The target is a thioredoxin-like fold domain-containing protein from Ligilactobacillus: MLSLFIGGTTIKADSHGETVTNITVAQYQQNIAKTIPVTPTQVVNKLHAGDTFVLYLGFPDCPYCRRFSPTLAEFMAETNVPVYYLDISQITQQVYQDNDLKDFFTKIDFQGTPTVVLLKHGKRIHSYVGSETPLAALQTLTKYKY

The starting design is a 67-residue minibinder: QKLKKYKFKDNPSMHILFTEKGIRITAEQLAKGEYEMKIIYNGKEKKKEAKTKEELEKLVEEALKKQ

In silico complex, binder last:
């Protein structure tokens, strides 16, 4: 019997993501539970309508997204800013053939996950990339009307 | 058309690119001097490793041409 690490919640045989975070997929899902999930089509429609909105781009198997998720949860708990969520894992080869979606990713200069962007009038206003995005940076988003 | 040059930034994130055909390429730093590119196609992964950021960038550019 070998259970030296804490009931197995943090044991990873995978050498890639093991050191990035101990946040599990289940904990990630709980941390993002207040987000408003959107499809790629819904995101394109919001952009084309000129909506002012905050979009989080991420997915459960991304260890950097899991590490970021407590910060996102805290932001949503402390503010009333609606946070839309585009799960990148739903973007298949077929989905990516949509030219409006390609244009959206170009417009926000999408680089990877986690990413939080503020869009307004069809333009990227702010972009925060990476698991080290501080809560203080997200808190500046309270200055906008949603 | 001329291919865009890929630059790997040192922020803690999973870098994600899509080829013209929609094939997903990821790039990340695993540790100091350890970089990895993955090509994800039909639920399968191919992995290539690099020791420097410049080597990783070259691998990603090659994959964007081929995939």
């Amino acid at each position: 019997m070998l259970s030296l690490f804490i009931g197995g919640t943090t044991i990873k045989a995978d050498s890639h993501g093991e050191t990035v975070t101990n946040i599990t997929v289940a904990q990630y899902q709980q941390n993002i539970a207040k987000t408003i999930p959107v499809t790629p089509t819904q995101v394109v429609n919001k952009l084309h309508a000129g909506d002012t909105f905050v979009l989080y781009l991420g997915f459960p198997d991304c260890p950097y997204c899991r590490r970021f998720s407590p910060t996102l949860a805290e932001f949503m708990a402390e503010t009333n800013v609606p946070v839309y969520y585009l799960d990148i894992s739903q973007i298949t080869q077929q989905v990516y053939q949509d030219n409006d979606l390609k244009d959206f990713f170009t417009k926000i200069d999408f680089q990877g996950t986690p990413t939080v962007v503020l869009l307004k009038h069809g333009k990227r206003i702010h972009s925060y990339v990476g698991s080290e995005t501080p809560l203080a940076a997200l808190q500046t988003l309270t200055k906008y009307k949603y | 058309q001329k291919l865009k040059k890929y630059k790997f930034k040192d922020n803690p994130s999973m870098h994600i690119l899509f080829t013209e055909k929609g094939i997903r390429i990821t790039a990340e730093q695993l540790a100091k001097g350890e970089y990895e590119m993955k090509i994800i196609y039909n639920g399968k992964e191919k992995k290539k490793e690099a020791k420097t950021k410049e080597e990783l960038e070259k691998l990603v550019e090659e994959a964007l041409k081929k995939q």

The site combines the target's loop at Phe110 to Thr113, a patch around Cys62 and Tyr64, the loop carrying Ser131 and Glu132, and a surface around Ile91 and Tyr96. The binder lays a loop and its first strand across it, pairing backbone with backbone at positions 12, 14 and 16. All structures and binding effects here are computed estimates awaiting experimental confirmation. Each variant mutates the best binder so far, called the template.

How does mutating Thr19 to Leu, Asn42 to Arg and Lys47 to Gln change predicted affinity? The binder's Thr19 grazes target Tyr96, Asn42 grazes target Gln93, and Lys47 has no lasting contact. It probably lowers affinity sharply, and no reliable binding arrangement emerges. Such light contacts do not explain the loss.

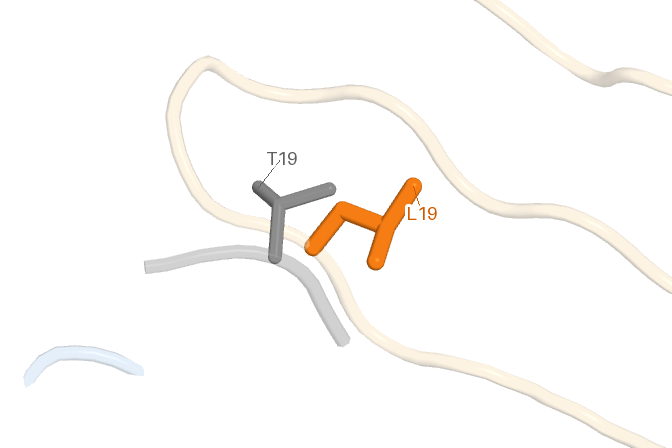
Thr19 to Leu, with the old side chain gray and the new one orange; target residues, blue in close-ups, are too distant to appear. In every panel, a dashed line is a polar contact in that particular model; some don't hold up in repeat predictions, and the text doesn't count them.

Does mutating Lys9 to Asn, Ser13 to Trp and Met14 to Asn strengthen, weaken or preserve binding? Lys9 and Ser13 only brush the target, while Met14 rests against its Phe59, Cys62 and Tyr64. It weakens binding greatly, by this estimate, leaving the binder's placement uncertain. Polar asparagine may suit that hydrophobic patch poorly, and tryptophan may crowd the loop.

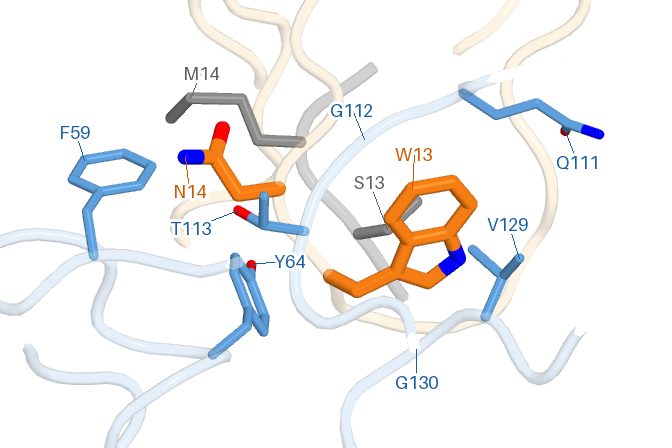
Met14 to Asn and Ser13 to Trp, with target Phe59, Tyr64 and Thr113.

Is the binder predicted to bind better with Ile16 to Asn, Phe18 to Tyr and Gln29 to Trp? Ile16 lies against target Phe59, Phe110, Gly112 and Thr113, Phe18 meets target Ile91 and Tyr96, and Gln29's backbone hydrogen-bonds to target Tyr64. No, predicted binding is far worse, with no convincing complex. Burying new polar groups at 16 and 18 could be costly, though the tryptophan may contribute.

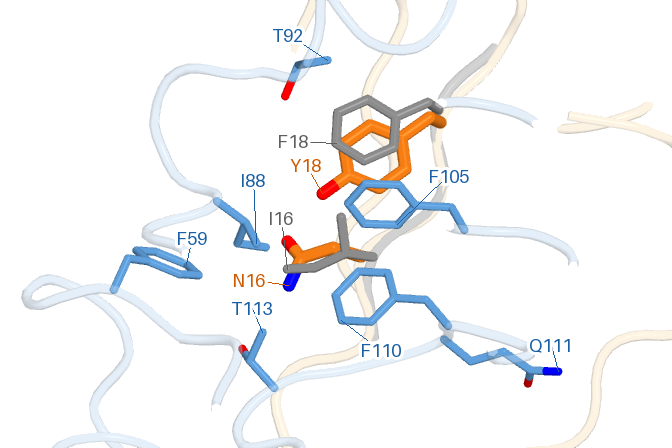
Ile16 to Asn and Phe18 to Tyr, with target Phe59, Ile88, Phe105 and Phe110.

Is a variant with Glu20 to Leu, Leu30 to Gln and Asn42 to Gln a stronger binder than the template, or a weaker one? Leu30 leans on target His16, Glu20 skims target Gln97 and Lys102, and Asn42 skims target Gln93. A much weaker one is predicted, without a settled position. Losing leucine's nonpolar contact is one possible cause.

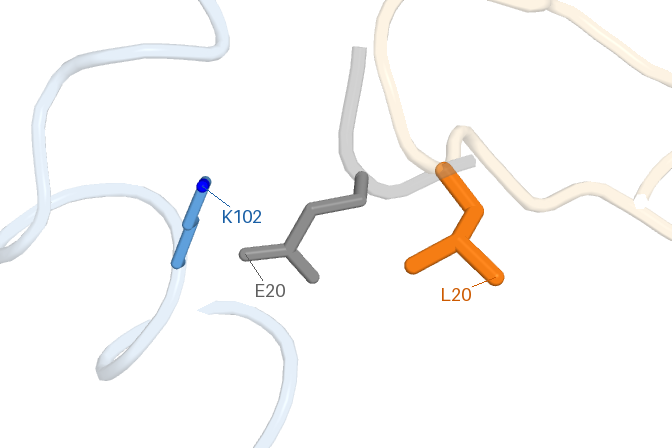
Glu20 to Leu, overlaid on the template's pose, with target Lys102.

Should Ser13 to Asn with Ile23 to Asn be considered a downgrade? Ser13 lightly touches target Tyr64, Thr113, Val129 and Gly130, and Ile23 just reaches target Gln93. Yes, a large predicted downgrade, with no dependable docking. Position 13 may have little room, or asparagine, a poor strand former, may unsettle the binder's second strand.

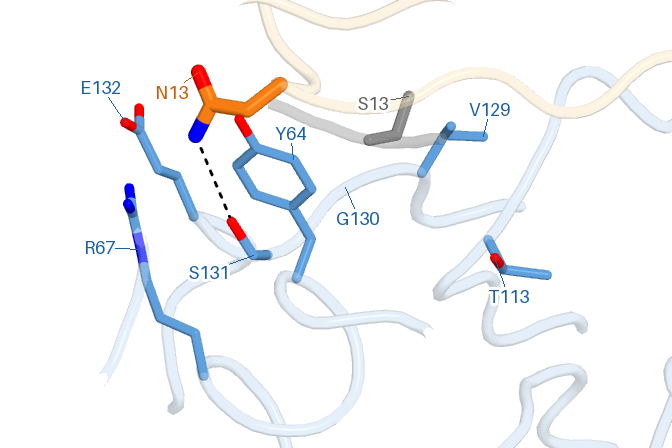
Ser13 to Asn, with target Tyr64, Thr113, Val129 and Gly130.

How does mutating Phe18 to Leu and Glu36 to Asp change computed affinity? Phe18 sits against target Ile91 and Tyr96, whereas Glu36 makes no regular contact. It probably lowers affinity a great deal, and the complex becomes uncertain. The smaller leucine plausibly cannot cover the surface that the aromatic ring does.

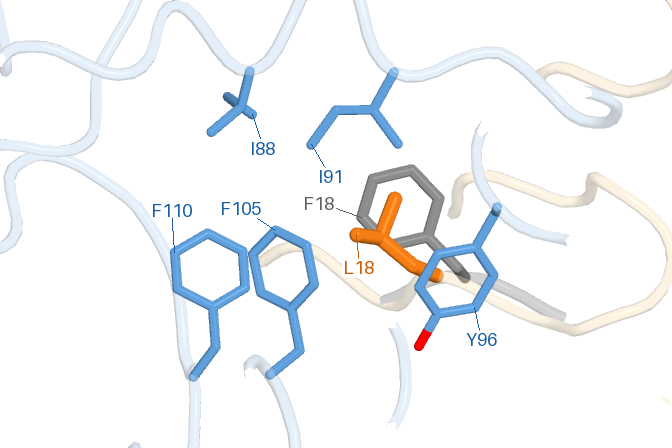
Phe18 to Leu, with target Ile91, Tyr96 and Phe110.

Do Glu20 to Tyr and Arg24 to Phe strengthen, weaken or preserve binding? Glu20 brushes target Gln97 and Lys102, and Arg24 brushes target Ile88 and Ser89. They weaken it severely, by this estimate, and no clear binding mode remains. Trading charges for aromatic rings may be unfavorable at the rim, but these faint contacts offer little explanation.

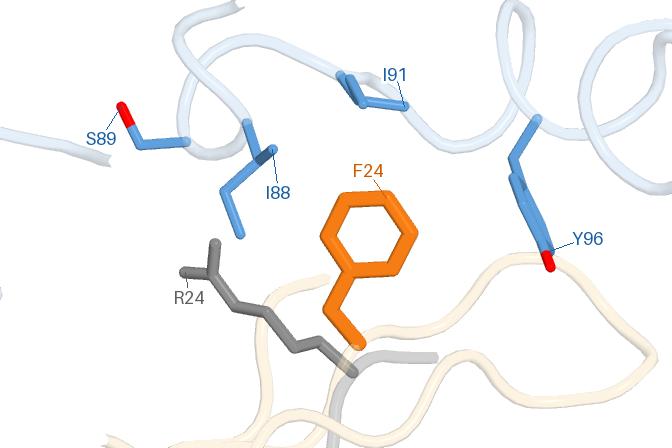
Arg24 to Phe, with target Ile88, Ser89, Ile91 and Tyr96.

Is the binder expected to bind better with Pro12 to Lys, Ser13 to Ala and Met14 to Ile? Pro12 rests on target Tyr64 and Glu132, Ser13 makes glancing contacts, and Met14 covers target Phe59, Cys62 and Tyr64. Yes, predicted binding is better, and this becomes the template.

Lys12 keeps proline's contacts, Ala13 still touches lightly, and Ile14 retains target Cys62 and the backbone bond to target Thr113. Some packing disappears, including binder Leu30 against target His16, so added contact does not explain the gain. Lysine may complement the negative charge of target Glu132, and beta-branched isoleucine may favor an extended backbone, but no mutation can be credited alone.

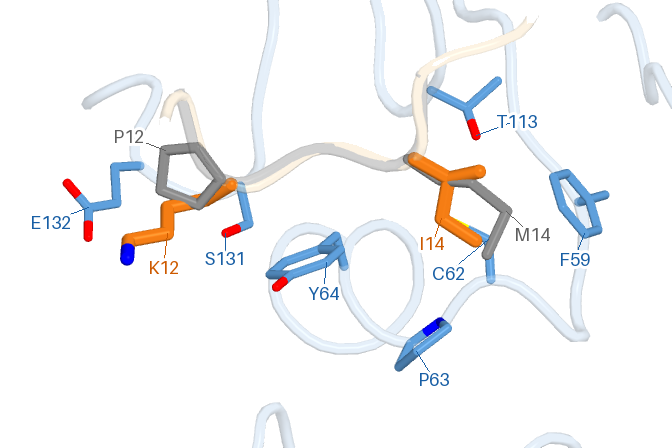
Met14 to Ile and Pro12 to Lys, with target Cys62, Tyr64, Thr113 and Glu132.

Do Lys12 to Asp and His15 to Leu make a stronger binder or a weaker one? Lys12 lies against target Tyr64 and Glu132, and His15 grazes target Gln111 and Gly112. A far weaker one is predicted. Asp12 adds hydrogen bonds to target Ser131 and Glu132, and Leu15 meets target Gln111, while binder Lys21 loses its bond to target Gln97. The aspartate also sits close to Glu132's negative charge, and repulsion may outweigh the new bonds.

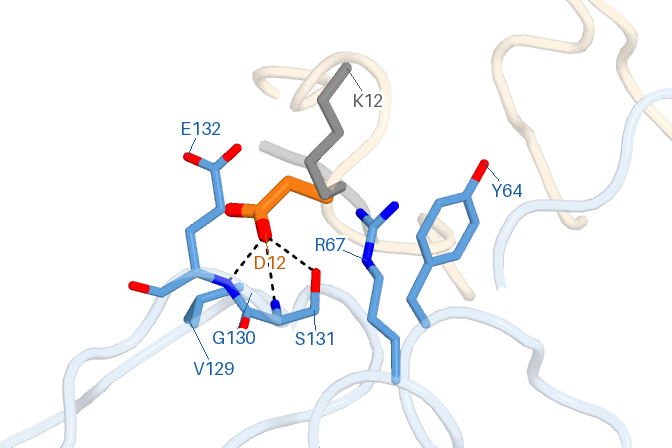
Lys12 to Asp, with target Tyr64, Ser131 and Glu132.

Is a variant with Lys9 to Arg, Lys12 to Leu and Ile23 to Leu a downgrade? Lys9 and Ile23 skim target Gln111 and Gln93 respectively, while Lys12 pairs its backbone with target Ser131. Yes, a steep one in the prediction. The binder shifts, Leu12 moves onto target Gly112, Thr113 and Val129, and the backbone bonds from positions 12 and 14 vanish. Leucine may draw the loop out of register.

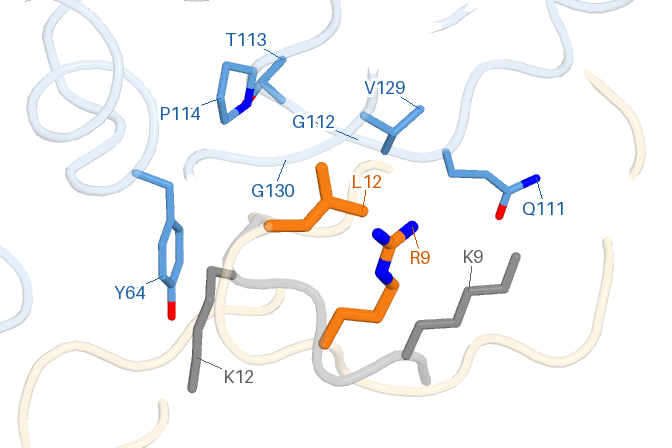
Lys12 to Leu and Lys9 to Arg, with target Gly112, Thr113 and Val129.

How do Ile14 to Pro, Phe18 to Tyr and Arg24 to Met change modelled affinity? Ile14 bonds to target Thr113, Phe18 contacts target Ile91 and Tyr96, and in this template Arg24 hydrogen-bonds to the backbone of target Ile88. They probably lower it drastically, leaving no trustworthy placement. Proline lacks the amide hydrogen used in backbone pairing, tyrosine adds a hydroxyl to a hydrophobic contact, and methionine cannot replace arginine's bond; any could matter.

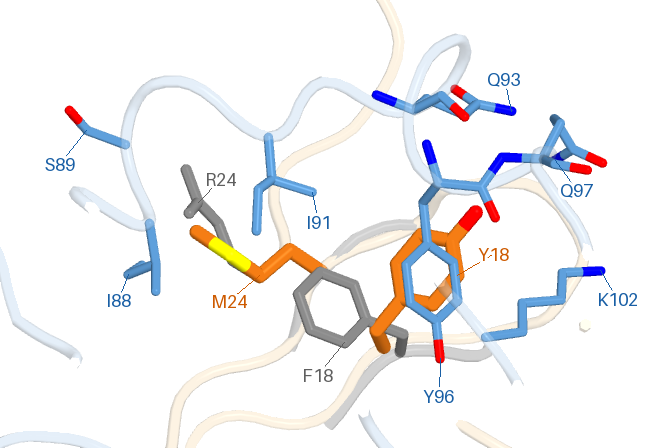
Phe18 to Tyr and Arg24 to Met, overlaid on the template's pose, with target Ile88, Ile91 and Tyr96.

Do Lys12 to Thr, Ile14 to Leu and Ile16 to Leu strengthen, weaken or preserve binding? These positions pair with the backbones of target Ser131, Thr113 and Gln111 respectively. They weaken it greatly, by this estimate, and the docking is unresolved. Leucine branches farther from the backbone than isoleucine, so shape may matter here, as may the lost positive charge.

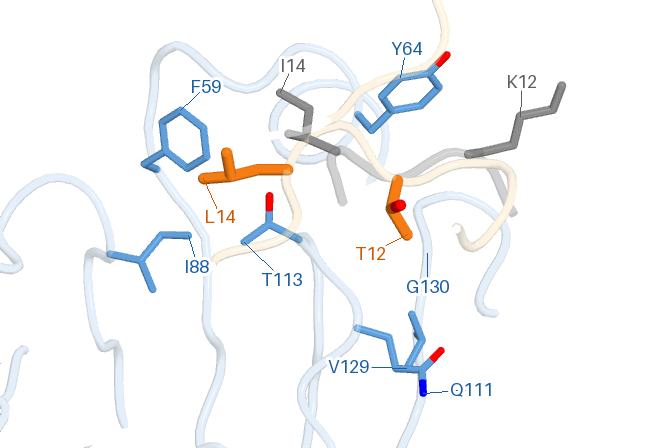
Lys12 to Thr and Ile14 to Leu, with target Phe59, Tyr64 and Thr113.

Is the binder predicted to bind better with Lys12 to Val, Ala13 to Val and Ile14 to Val? Lys12 contacts target Tyr64 and Glu132, Ala13 brushes the site, and Ile14 meets target Cys62. No, predicted binding is much worse, with no well-defined complex. Beta-branching alone seems insufficient: valine removes the charge at 12, enlarges 13 and shortens 14.

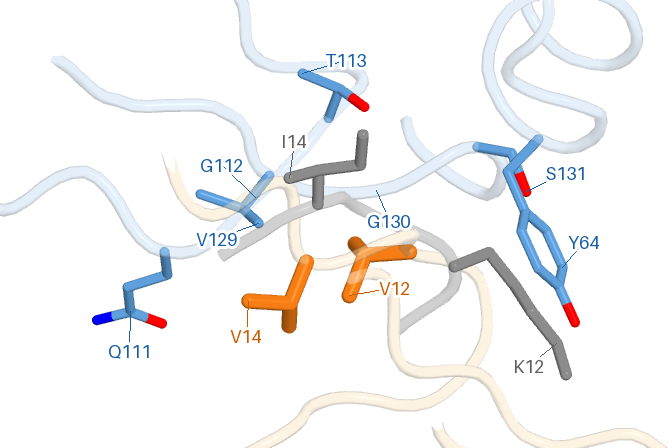
Lys12 to Val and Ile14 to Val, with target Tyr64, Thr113 and Ser131.

Do Ala31 to Ser and Glu61 to Asn make a stronger binder or a weaker one? Neither Ala31, in the second strand, nor Glu61, in the helix, touches the target consistently. A stronger one is predicted, and it becomes the template. The new residues also lack steady contacts, although binder Ile14 now reaches target Tyr64. The benefit may be indirect, and its source is unclear.

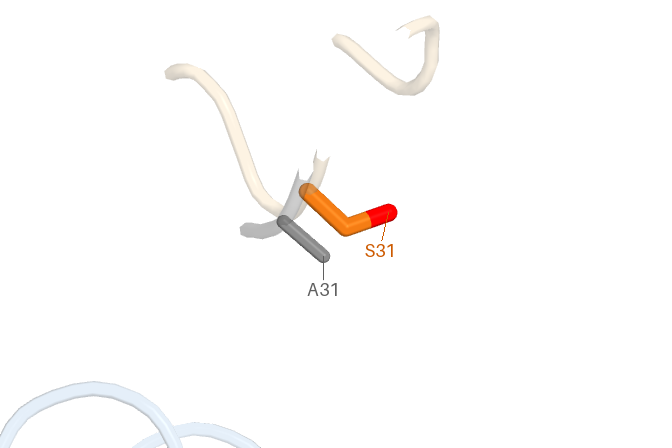
Ala31 to Ser, with no target residue near enough to draw.

Should a variant with Ala13 to Gly, Ile16 to Leu and Lys21 to Val count as a downgrade? Ala13 touches lightly, Ile16 nestles against target Ile88, Phe110 and Gly112, and Lys21's backbone bonds to target Gln93 and Gln97. Yes, a major predicted downgrade, without a reliable fit. Glycine may loosen the loop, and leucine may again suit position 16 poorly.

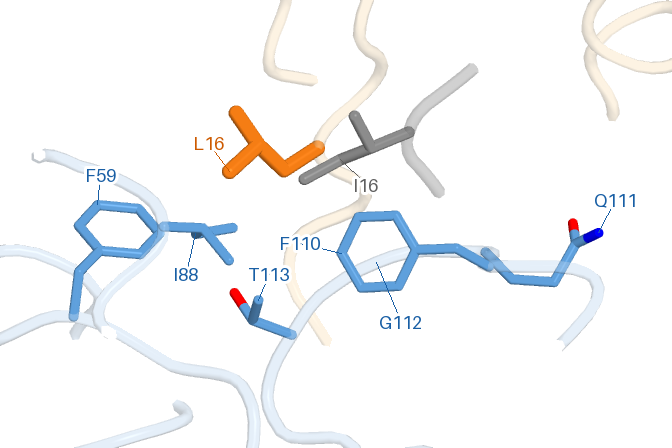
Ile16 to Leu, with target Ile88, Phe110 and Gly112.

How do Ile23 to Val, Glu28 to Val and Glu36 to Asp change predicted affinity? Ile23 grazes target Gln93, Glu28 now hydrogen-bonds to target His16, and Glu36 has no lasting contact. They probably raise it, and this variant becomes the template.

Val28 settles against target Tyr64, while binder Ile14 trades that ring for target Pro63. Val23 and Asp36 gain no contacts, so nonpolar cover for the tyrosine is a plausible, unisolated cause. Asp36 being tolerated here also suggests that Phe18 to Leu drives the loss when those two are combined.

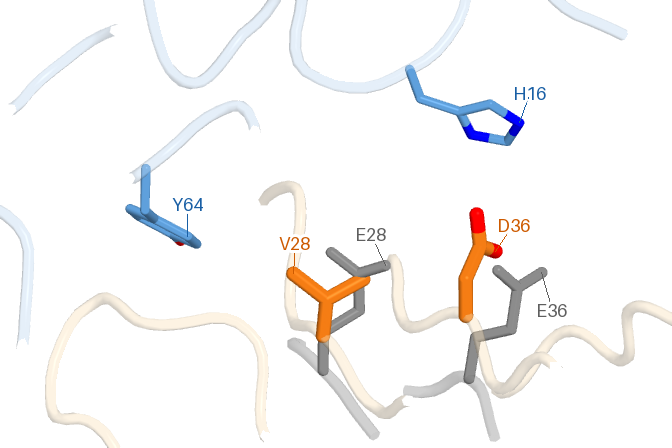
Glu28 to Val and Glu36 to Asp, with target His16 and Tyr64.

Do Ala13 to Thr, His15 to Gln and Gln29 to Phe strengthen, weaken or preserve binding? Ala13 and His15 skim the target's loops, and Gln29's backbone bonds to target Tyr64. They weaken it substantially, by this estimate. Gln15 and Phe29 keep the old contacts, but Thr13 presses on target Gly112, Thr113 and Val129. The binder shifts, with Ile16 losing target Gly112 and Phe18 losing target Ile91. Extra bulk at 13 may lever the strand out of place.

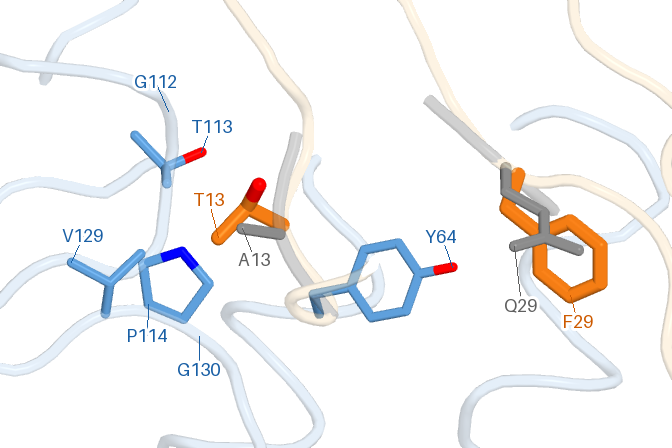
Ala13 to Thr and Gln29 to Phe, with target Tyr64, Gly112, Thr113 and Val129.

The best design carries Pro12 to Lys, Ser13 to Ala, Met14 to Ile, Ile23 to Val, Glu28 to Val, Ala31 to Ser, Glu36 to Asp and Glu61 to Asn. Its interface is confidently modelled, and it is predicted to bind far better than the start: QKLKKYKFKDNKAIHILFTEKGVRITAVQLSKGEYDMKIIYNGKEKKKEAKTKEELEKLVNEALKKQ

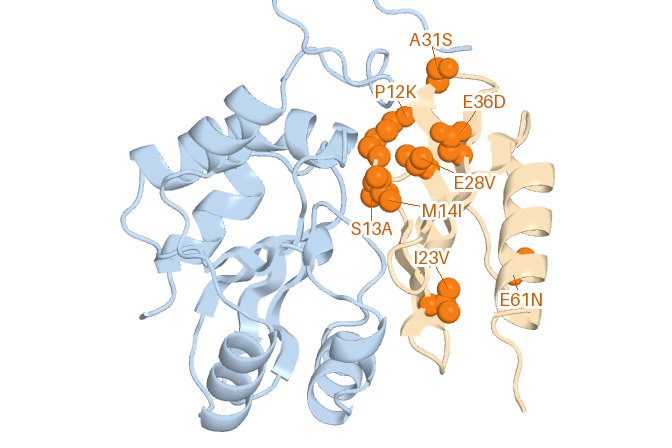
The final complex, with the target pale blue, the binder pale orange and side chains differing from the start as orange spheres.

The predictions favor a binder whose positions 12, 14 and 16 pair with the backbones of target Ser131, Thr113 and Gln111. They favor lysine at 12 beside target Glu132, small alanine at 13, isoleucine at 14 against target Cys62 and Pro63, and isoleucine at 16 against target Phe110 and Gly112. Phenylalanine at 18 covers target Ile91, Tyr96 and Phe110, while a compact nonpolar valine at 28 meets target Tyr64. Around this center, binder Arg24 bonds to target Ile88, binder Tyr41 rests on target Gln93, and positions 21, 29 and 30 add backbone hydrogen bonds.

Because the mutations come in groups, individual preferences remain inferences. Still, the predictions disfavor negative charge or leucine at 12, bulk at 13, and polar or differently shaped replacements at 14, 16 and 18, even a seemingly conservative leucine. Extra contacts appear to be a poor trade when they bring like charges together or disturb the backbone pairing.